# Substitutions in an antibody Fv against a Pedobacter acyl carrier protein

The target is an acyl carrier protein from Pedobacter: MPELNNTEIIELLRAKIADHVKIEIDQVDPARNLDEIGLSSLQAVIISGELEDVLEVEIDPMIMFENKTINEVAEKIMQLTNG

The starting Fv, numbered sequentially along each chain, is: VH: QVQLQESGPGLVAPSQSLSITCTVSGFPLTFDSDNWVRQPPGKGLEWLGMISYIGSTYYNSALKSRLSISKDNSKSQVFLKMNSLHTDDTARYYCARVYSSTKTYWGQGTTVTVSS VL: DIVLTQSPASLSASVGETVTITCRASGNIGHNLAWYQQKQGKSPQLLVYYADILGDGVPSRFSGSGSGTQYSLKINSLQPDDFGSYYCQHGRRTKTFGGGTKLEIK

The two are predicted to dock like this:
């Protein structure tokens, strides 16, 4: 089964966040703090489930709260998929 | 702008196989799953199965032995095959692409009639 | 397997009325429930996801509610364009639909 690389995981996160926050994907900077983007706690939980659907691994919703940036979240996800 | 178009055989004899192609256009690279849903005339929606972004397949348990879903990303196509057709497989067949919890895109559907 | 039971199977109401459609799950589904609208001769369209969040572009006169095994779709101030069928749906990788509710506008 194909695995997503780091760039693809970053793009996945940008796409889901842009969709839920209702902004253009080019406005979702992977180096910027997630709390500055306007993501709610409920949205973060829902996005974690959507990530599970795409990646087909279990993802603790806390990953979206414990990391400051999309880059950091992607790094944690890479650890799960390389596991 | 996302568009999905189903293409199928129209009329198929019982005991034969059904093959339907869903062609997806107007969609940039995304992390989608693709679903097949059917609707017999005058009846409700029945989920048939899906193929995930990474290629895993999931099927309606009652129909699993007769279903096969695959895709060709280079052609932007998703395929449904159903074996051992009965007349009660007559339905409108839809493909649907799930972008996220917030967005699902549907084709217009294609009617398949199973009859002698 | 989760089974979804919708009620009523059909419903007639006047423009301007408020109606409620229900969906009962055979087990706890934890807000993993969506509502779809299907107008006559058209493909289904997402109305509500995660039990109570409106899909993009869906008018605020639609609302979803519920938890556990009991869920509802409420349509305030019915419009002529609301006639059609409504389906609840559960599941992520494996999915199931309710039996549907046909809404006819008087």
């Amino acid at each position: 089964m194909p695995e997503l690389n780091n760039t693809e995981i970053i793009e996945l996160l940008r796409a889901k966040i842009a969709d839920h926050v209702k902004i253009e994907i080019d406005q979702v900077d992977p180096a910027r703090n997630l709390d500055e983007i306007g993501l709610s706690s409920l949205q973060a939980v829902i996005i974690s489930g959507e990530l599970e659907d795409v990646l087909e691994v279990e993802i603790d919703p806390m990953i979206m709260f414990e990391n400051k940036t999309i880059n950091e979240v992607a790094e944690k996800i890479m650890q799960l998929t390389n596991g | 702008q996302v568009q999905l178009q189903e293409s199928g055989p129209g009329l198929v004899a019982p005991s034969q196989s059904l093959s339907i192609t869903c062609t997806v256009s107007g969609f940039p690279l995304t992390f989608d799953s693709d679903n097949w849903v059917r609707q017999p005339p005058g009846k409700g929606l029945e989920w048939l199965g899906m193929i995930s972004y990474i290629g895993s397949t999931y099927y309606n348990s009652a129909l699993k032995s007769r279903l096969s879903i695959s895709k060709d990303n280079s052609k932007s196509q998703v395929f449904l095959k159903m074996n051992s057709l009965h007349t009660d497989d007559t339905a409108r067949y839809y493909c649907a692409r799930v972008y996220s919890s917030t967005k699902t895109y549907w084709g217009q559907g294609t009617t398949v009639t199973v009859s002698s | 397997d989760i089974v979804l039971t919708q009620s009523p199977a059909s419903l007639s109401a006047s423009v301007g009325e408020t109606v409620t459609i229900t969906c009962r799950a055979s087990g706890n589904i934890g807000h993993n429930l969506a509502w779809y609208q299907q107008k006559q001769g058209k493909s289904p369209q997402l109305l509500v996801y995660y039990a109570d969040i409106l899909g993009d572009g869906v008018p605020s006169r639609f609302s979803g509610s519920g938890s556990g095994t009991q869920y509802s779709l409420k349509i305030n101030s019915l419009q002529p364009d609301d006639f059609g069928s409504y389906y609840c749906q559960h599941g992520r990788r494996t999915k199931t639909f309710g039996g549907g509710t046909k809404l006819e506008i008087k």

All structures and binding effects here are computed, and would need experiments to confirm them.

## CDR-H3 and the VL loops

Bearing the VH S100Y/S101R substitutions, the binder is predicted to bind far less strongly than the starting sequence. Originally, VH Ser100 hydrogen-bonds to target Asp19, and VH Ser101 to target Glu50. The variant cannot be placed reliably on the target, so its contacts are unknown. The larger side chains may crowd the interface, but neither can be blamed individually. The starting Fv remains the parent sequence.

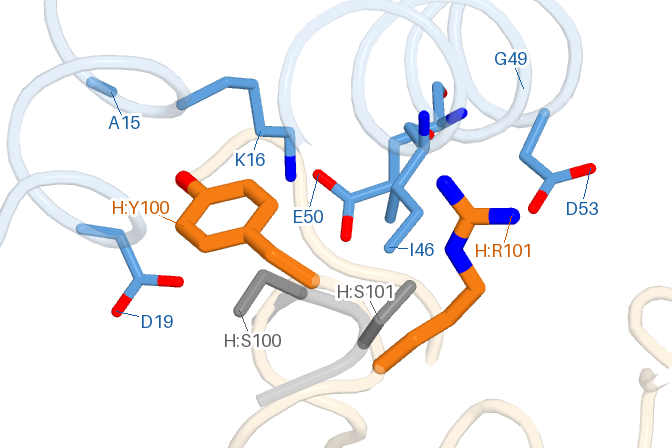
VH S100Y/S101R, overlaid on the parent's pose near target Asp19 and Glu50, with old side chains gray, new ones orange and target residues blue. Dashes in these pictures mark polar contacts in a single prediction; the description keeps to bonds found in a majority of the models.

With VH S101L/VL R93S in place, the modelled binder engages the target worse than the parent sequence does. VH Leu101 keeps its backbone hydrogen bond and packing with target Glu50 but loses the hydroxyl's bond. VL Arg93 hydrogen-bonds to the backbone of target Glu52 and forms a salt bridge with target Asp53, whereas the short serine makes no lasting contact. Either loss could matter, and neither substitution is kept.

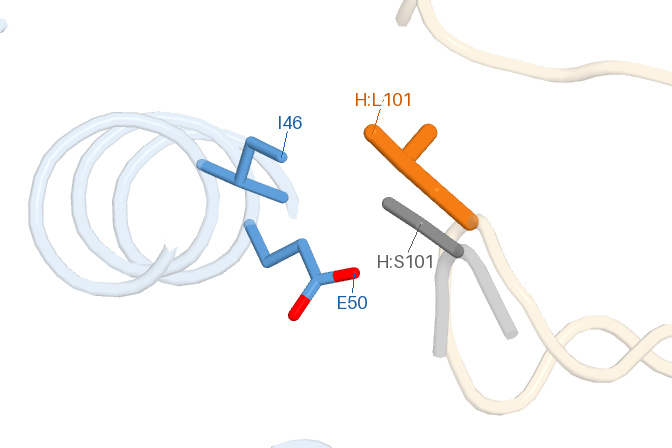
VH S101L beside target Ile46 and Glu50.

Note that VL I53V/R93V is expected to weaken the complex. VL Ile53 rests against target Leu42, which the smaller valine only grazes. VL Val93 gives up the arginine's hydrogen bond and salt bridge, and the pair is dropped. As in the previous design, removing VL Arg93 accompanies a decline, suggesting that its reach and charge suit this acidic patch.

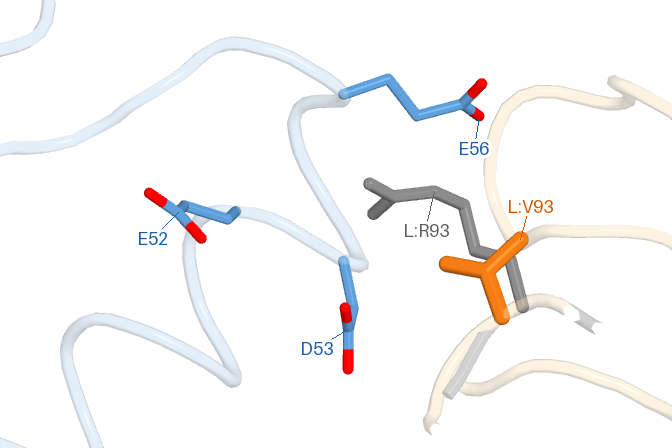
VL R93V near target Glu52, Asp53 and Glu56.

Variant VH Y99F/T102S behaves as an improved binder in the predictions. Like the tyrosine, VH Phe99 lies against target Asp19 and hydrogen-bonds through its backbone to target Lys16, so the hydroxyl seems dispensable. VH Thr102 bonds to target Asp19 and touches target His20, while serine only brushes the aspartate. These contacts do not explain the gain. Both substitutions enter the parent sequence.

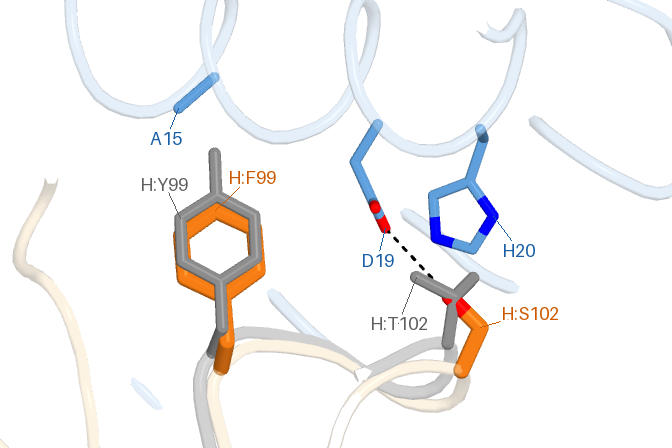
VH Y99F/T102S with target Ala15, Asp19 and His20.

## The VH loops and CDR-L3

Bearing VH Y53T/S56L, the binder is computed to bind far less strongly. In the parent sequence, VH Tyr53 covers target Leu4 and Val54, and VH Ser56 hydrogen-bonds to target Glu56. No dependable pose emerges for this design, which is discarded. Threonine offers less nonpolar surface and a leucine side chain cannot hydrogen-bond, so both are plausible causes.

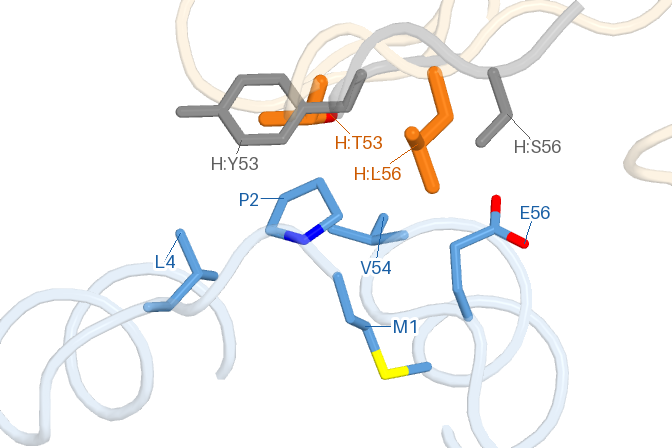
VH Y53T/S56L near target Leu4, Val54 and Glu56.

With VH T30K/F99W in place, predicted engagement is better than with the parent sequence. VH Thr30 has no stable partner, but lysine reaches target Glu11 and forms a salt bridge. VH Trp99 keeps the backbone hydrogen bond and spreads its larger ring over target Ala15 and Lys16 as well as Asp19. Either gain may outweigh the loss of the bond from VH Ser100 to target Asp19. Both substitutions are carried forward.

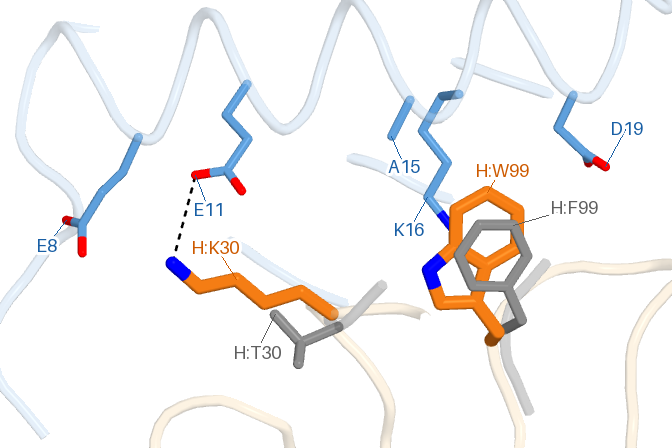
VH T30K/F99W with target Glu11, Ala15, Lys16 and Asp19.

VH T104Q is expected to leave the strength of the complex about unchanged. Neither threonine nor glutamine makes a persistent contact with the target, which probably explains the indifference. The parent sequence keeps VH Thr104.

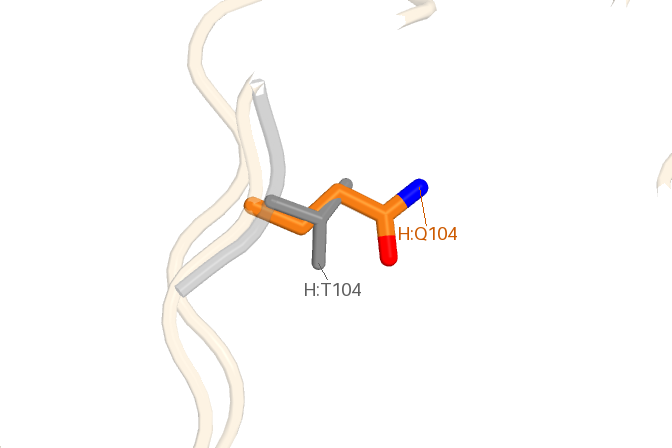
VH T104Q, with no target residue near enough to draw.

Variant VH Y53F/VL R93H is modelled as a compromised binder. VH Phe53 preserves the tyrosine's packing against target Leu4 and Val54. VL Arg93, which in this parent bonds to the backbone of target Glu52 and leans on target Glu56, becomes a histidine that bonds to the backbone of target Asp53 instead. The altered contacts point toward the arginine's loss, although the missing tyrosine hydroxyl may contribute. Neither change is retained.

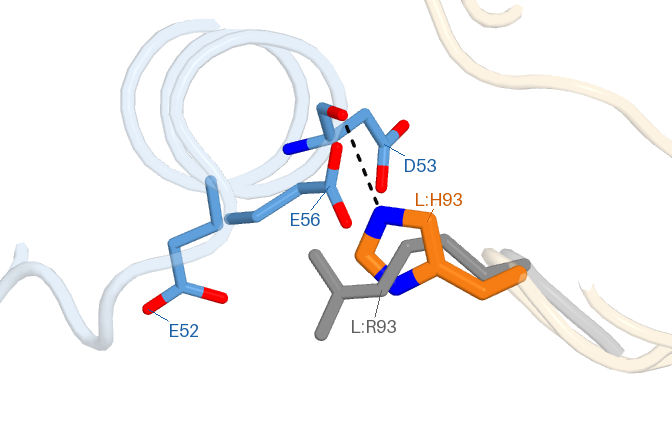
VL R93H beside target Glu52, Asp53 and Glu56.

Bearing VH F31M/Y58H, the binder is predicted to bind far less strongly. VH Met31 retains the phenylalanine's contacts with target Leu4, Leu12 and Val54 but loses target Glu11, whose salt bridge to VH Lys30 also disappears. VH Tyr58 hydrogen-bonds to target Glu56, which the shorter histidine scarcely reaches. New links from VH Ser100 to target Asp19 and from VL Arg92 to target Glu52 apparently cannot compensate, and the parent sequence stands.

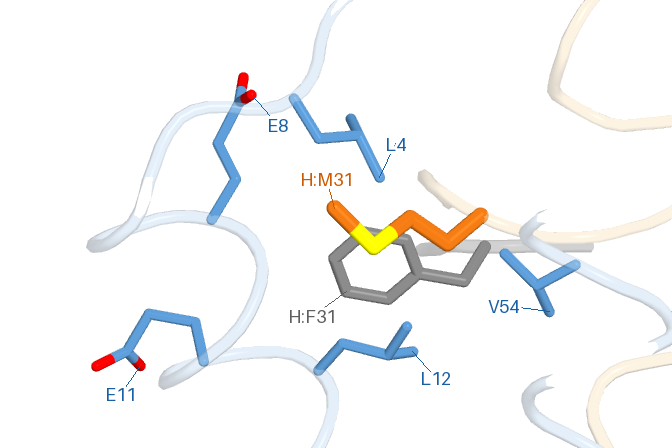
VH F31M among target Leu4, Glu8, Glu11, Leu12 and Val54.

With VH K103R in place, the target is engaged about as well as by the parent sequence, according to the computation. Both side chains form a salt bridge with target Asp19, suggesting that the shape of the positive group matters little here. The lysine stays.

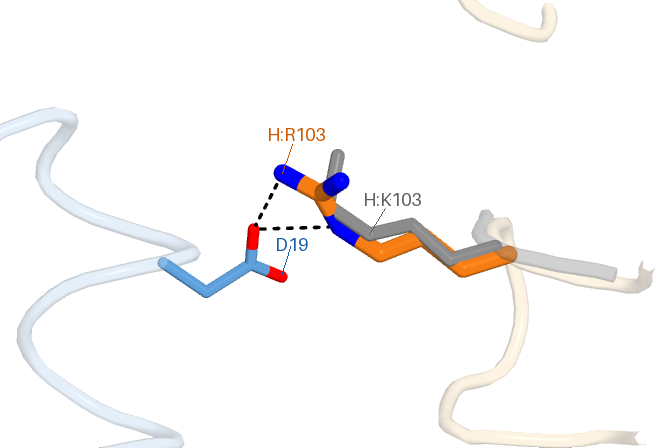
VH K103R beside target Asp19.

Note that VH Y53L is expected to weaken the complex greatly. Leucine still touches target Leu4 and Val54, but VH Phe31 loses its packing against target Val54, as does VH Trp99 against target Lys16. Meanwhile, VH Ser100 and Ser102 gain hydrogen bonds to target Asp19. The flat ring may hold the wider interface in an arrangement that a branched side chain cannot, and the tyrosine is kept.

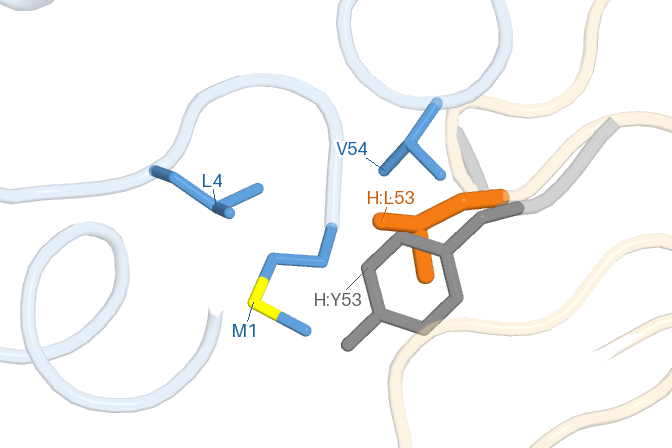
VH Y53L with target Met1, Leu4 and Val54.

## Along the target from Leu42 to Glu56

Variant VH S101L behaves in the model as roughly equivalent to the parent sequence, and is not adopted. Leucine keeps the backbone bond to target Glu50 and trades the serine's side-chain bond for packing against target Ile46. This suggests that VL R93S caused the earlier decline of VH S101L/VL R93S, although the parent has changed since then.

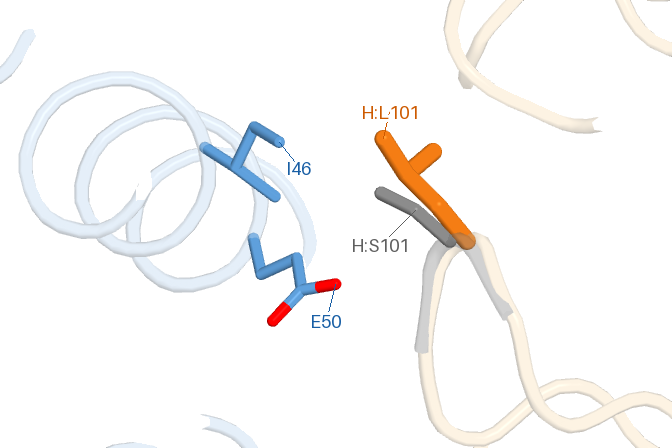
VH S101L near target Ile46 and Glu50.

Bearing VH Y58N/VL R93Y, the binder is computed to bind far less strongly. VH Asn58 loses the hydrogen bond to target Glu56, presumably because it is too short. VL Tyr93 still bonds to the backbone of target Glu52, but lacks the arginine's charge and its contact with target Glu56. Neighbouring VL Arg92 gains a salt bridge to target Glu52 and loses packing against target Asp53. The design is dropped, with the blame unresolved between its substitutions.

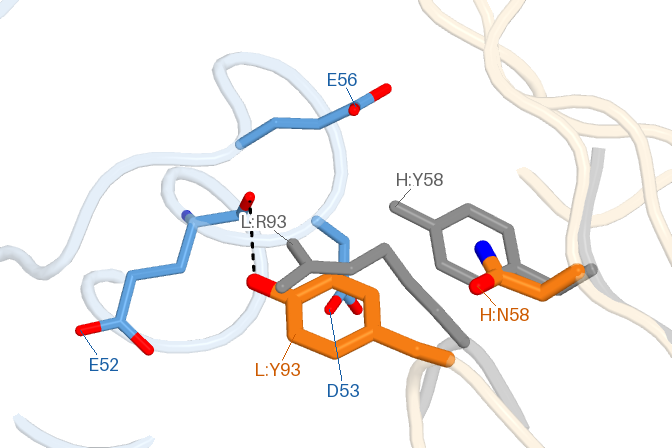
VH Y58N/VL R93Y with target Glu52, Asp53 and Glu56.

With VL Y50K/R92T in place, modelled engagement is far worse than with the parent sequence. VL Tyr50 lies on target Leu42 and Ile46, a nonpolar surface where lysine finds no hold. VL Thr92 still touches target Asp53, but forfeits the arginine's salt bridge there and its packing and hydrogen bond at target Gly49. Either substitution could be costly, and both are set aside.

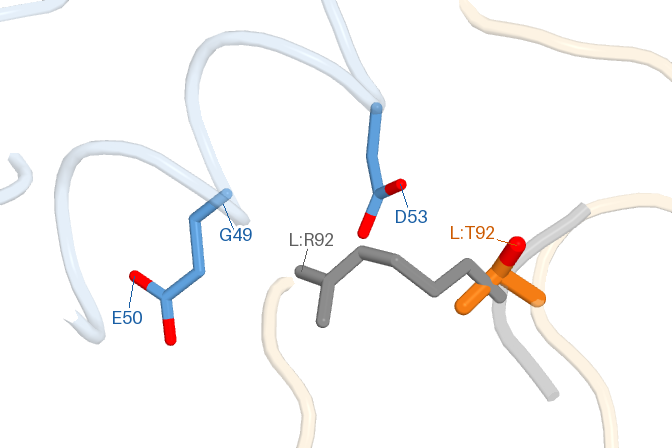
VL R92T near target Gly49, Glu50 and Asp53.

VH I54L is expected to strengthen the complex. Isoleucine contacts target Met1 and Glu56, whereas leucine settles against target Glu3, Leu4 and Leu55. The side chains are isomers, so the gain probably comes from shape: branching farther from the backbone seems to fit these target leucines better. VH Leu54 joins the parent sequence.

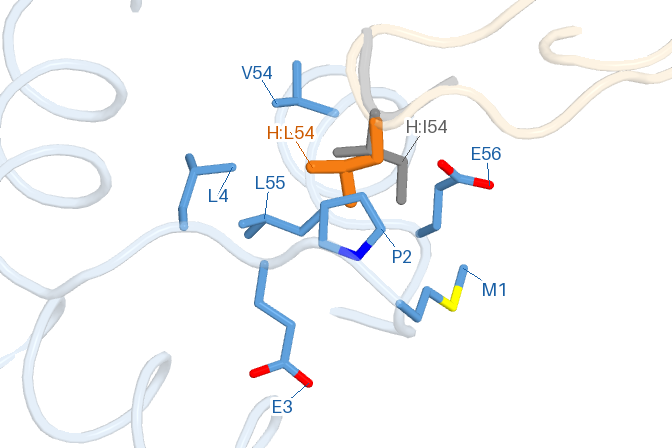
VH I54L among target Met1, Glu3, Leu4, Leu55 and Glu56.

Variant VH S101A is predicted to bind about as well as the parent sequence. Alanine loses the serine's hydrogen bonding to target Glu50 and finds no lasting replacement, which suggests that this bonding adds little. The serine remains.

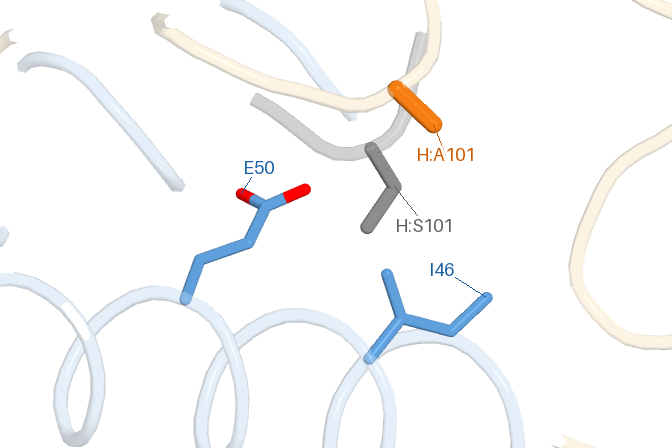
VH S101A beside target Ile46 and Glu50.

## The whole interface

The best design carries VH T30K/I54L/Y99W/T102S with VL unchanged, and is predicted to bind far better than the start, through a confidently modelled interface: VH: QVQLQESGPGLVAPSQSLSITCTVSGFPLKFDSDNWVRQPPGKGLEWLGMISYLGSTYYNSALKSRLSISKDNSKSQVFLKMNSLHTDDTARYYCARVWSSSKTYWGQGTTVTVSS VL: DIVLTQSPASLSASVGETVTITCRASGNIGHNLAWYQQKQGKSPQLLVYYADILGDGVPSRFSGSGSGTQYSLKINSLQPDDFGSYYCQHGRRTKTFGGGTKLEIK

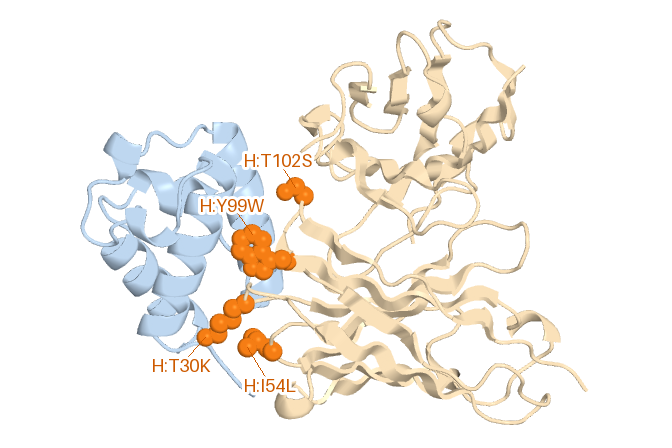
The final complex, with the target pale blue, the binder pale orange and side chains that differ from the start as orange spheres.

The predictions favor a binder that covers this target's nonpolar patches with well-fitted side chains. Around target Leu4, Leu12, Val54 and Leu55, single substitutions support tyrosine at VH 53 and leucine at VH 54. Paired substitutions give less certain support to VH Phe31 on the same patch, VH Trp99 across target Ala15, Lys16 and Asp19, and VL Tyr50 on target Leu42 and Ile46.

At the acidic surfaces, the predictions favor long positive side chains and hydrogen-bond donors, though again mostly on evidence from pairs. VH Lys30 meets target Glu11, lysine or arginine at VH 103 meets target Asp19, and VL Arg92 and Arg93 meet target Asp53. The hydroxyls of VH Ser52, Ser56 and Tyr58 gather around target Glu56.

VH 101 tolerates serine, alanine or leucine, and VH 104 threonine or glutamine. The predictions disfavor placing bulky residues at VH 100 and 101 together, removing the ring at VH 53, and designs that shorten VH Tyr58 or give up the CDR-L3 arginines.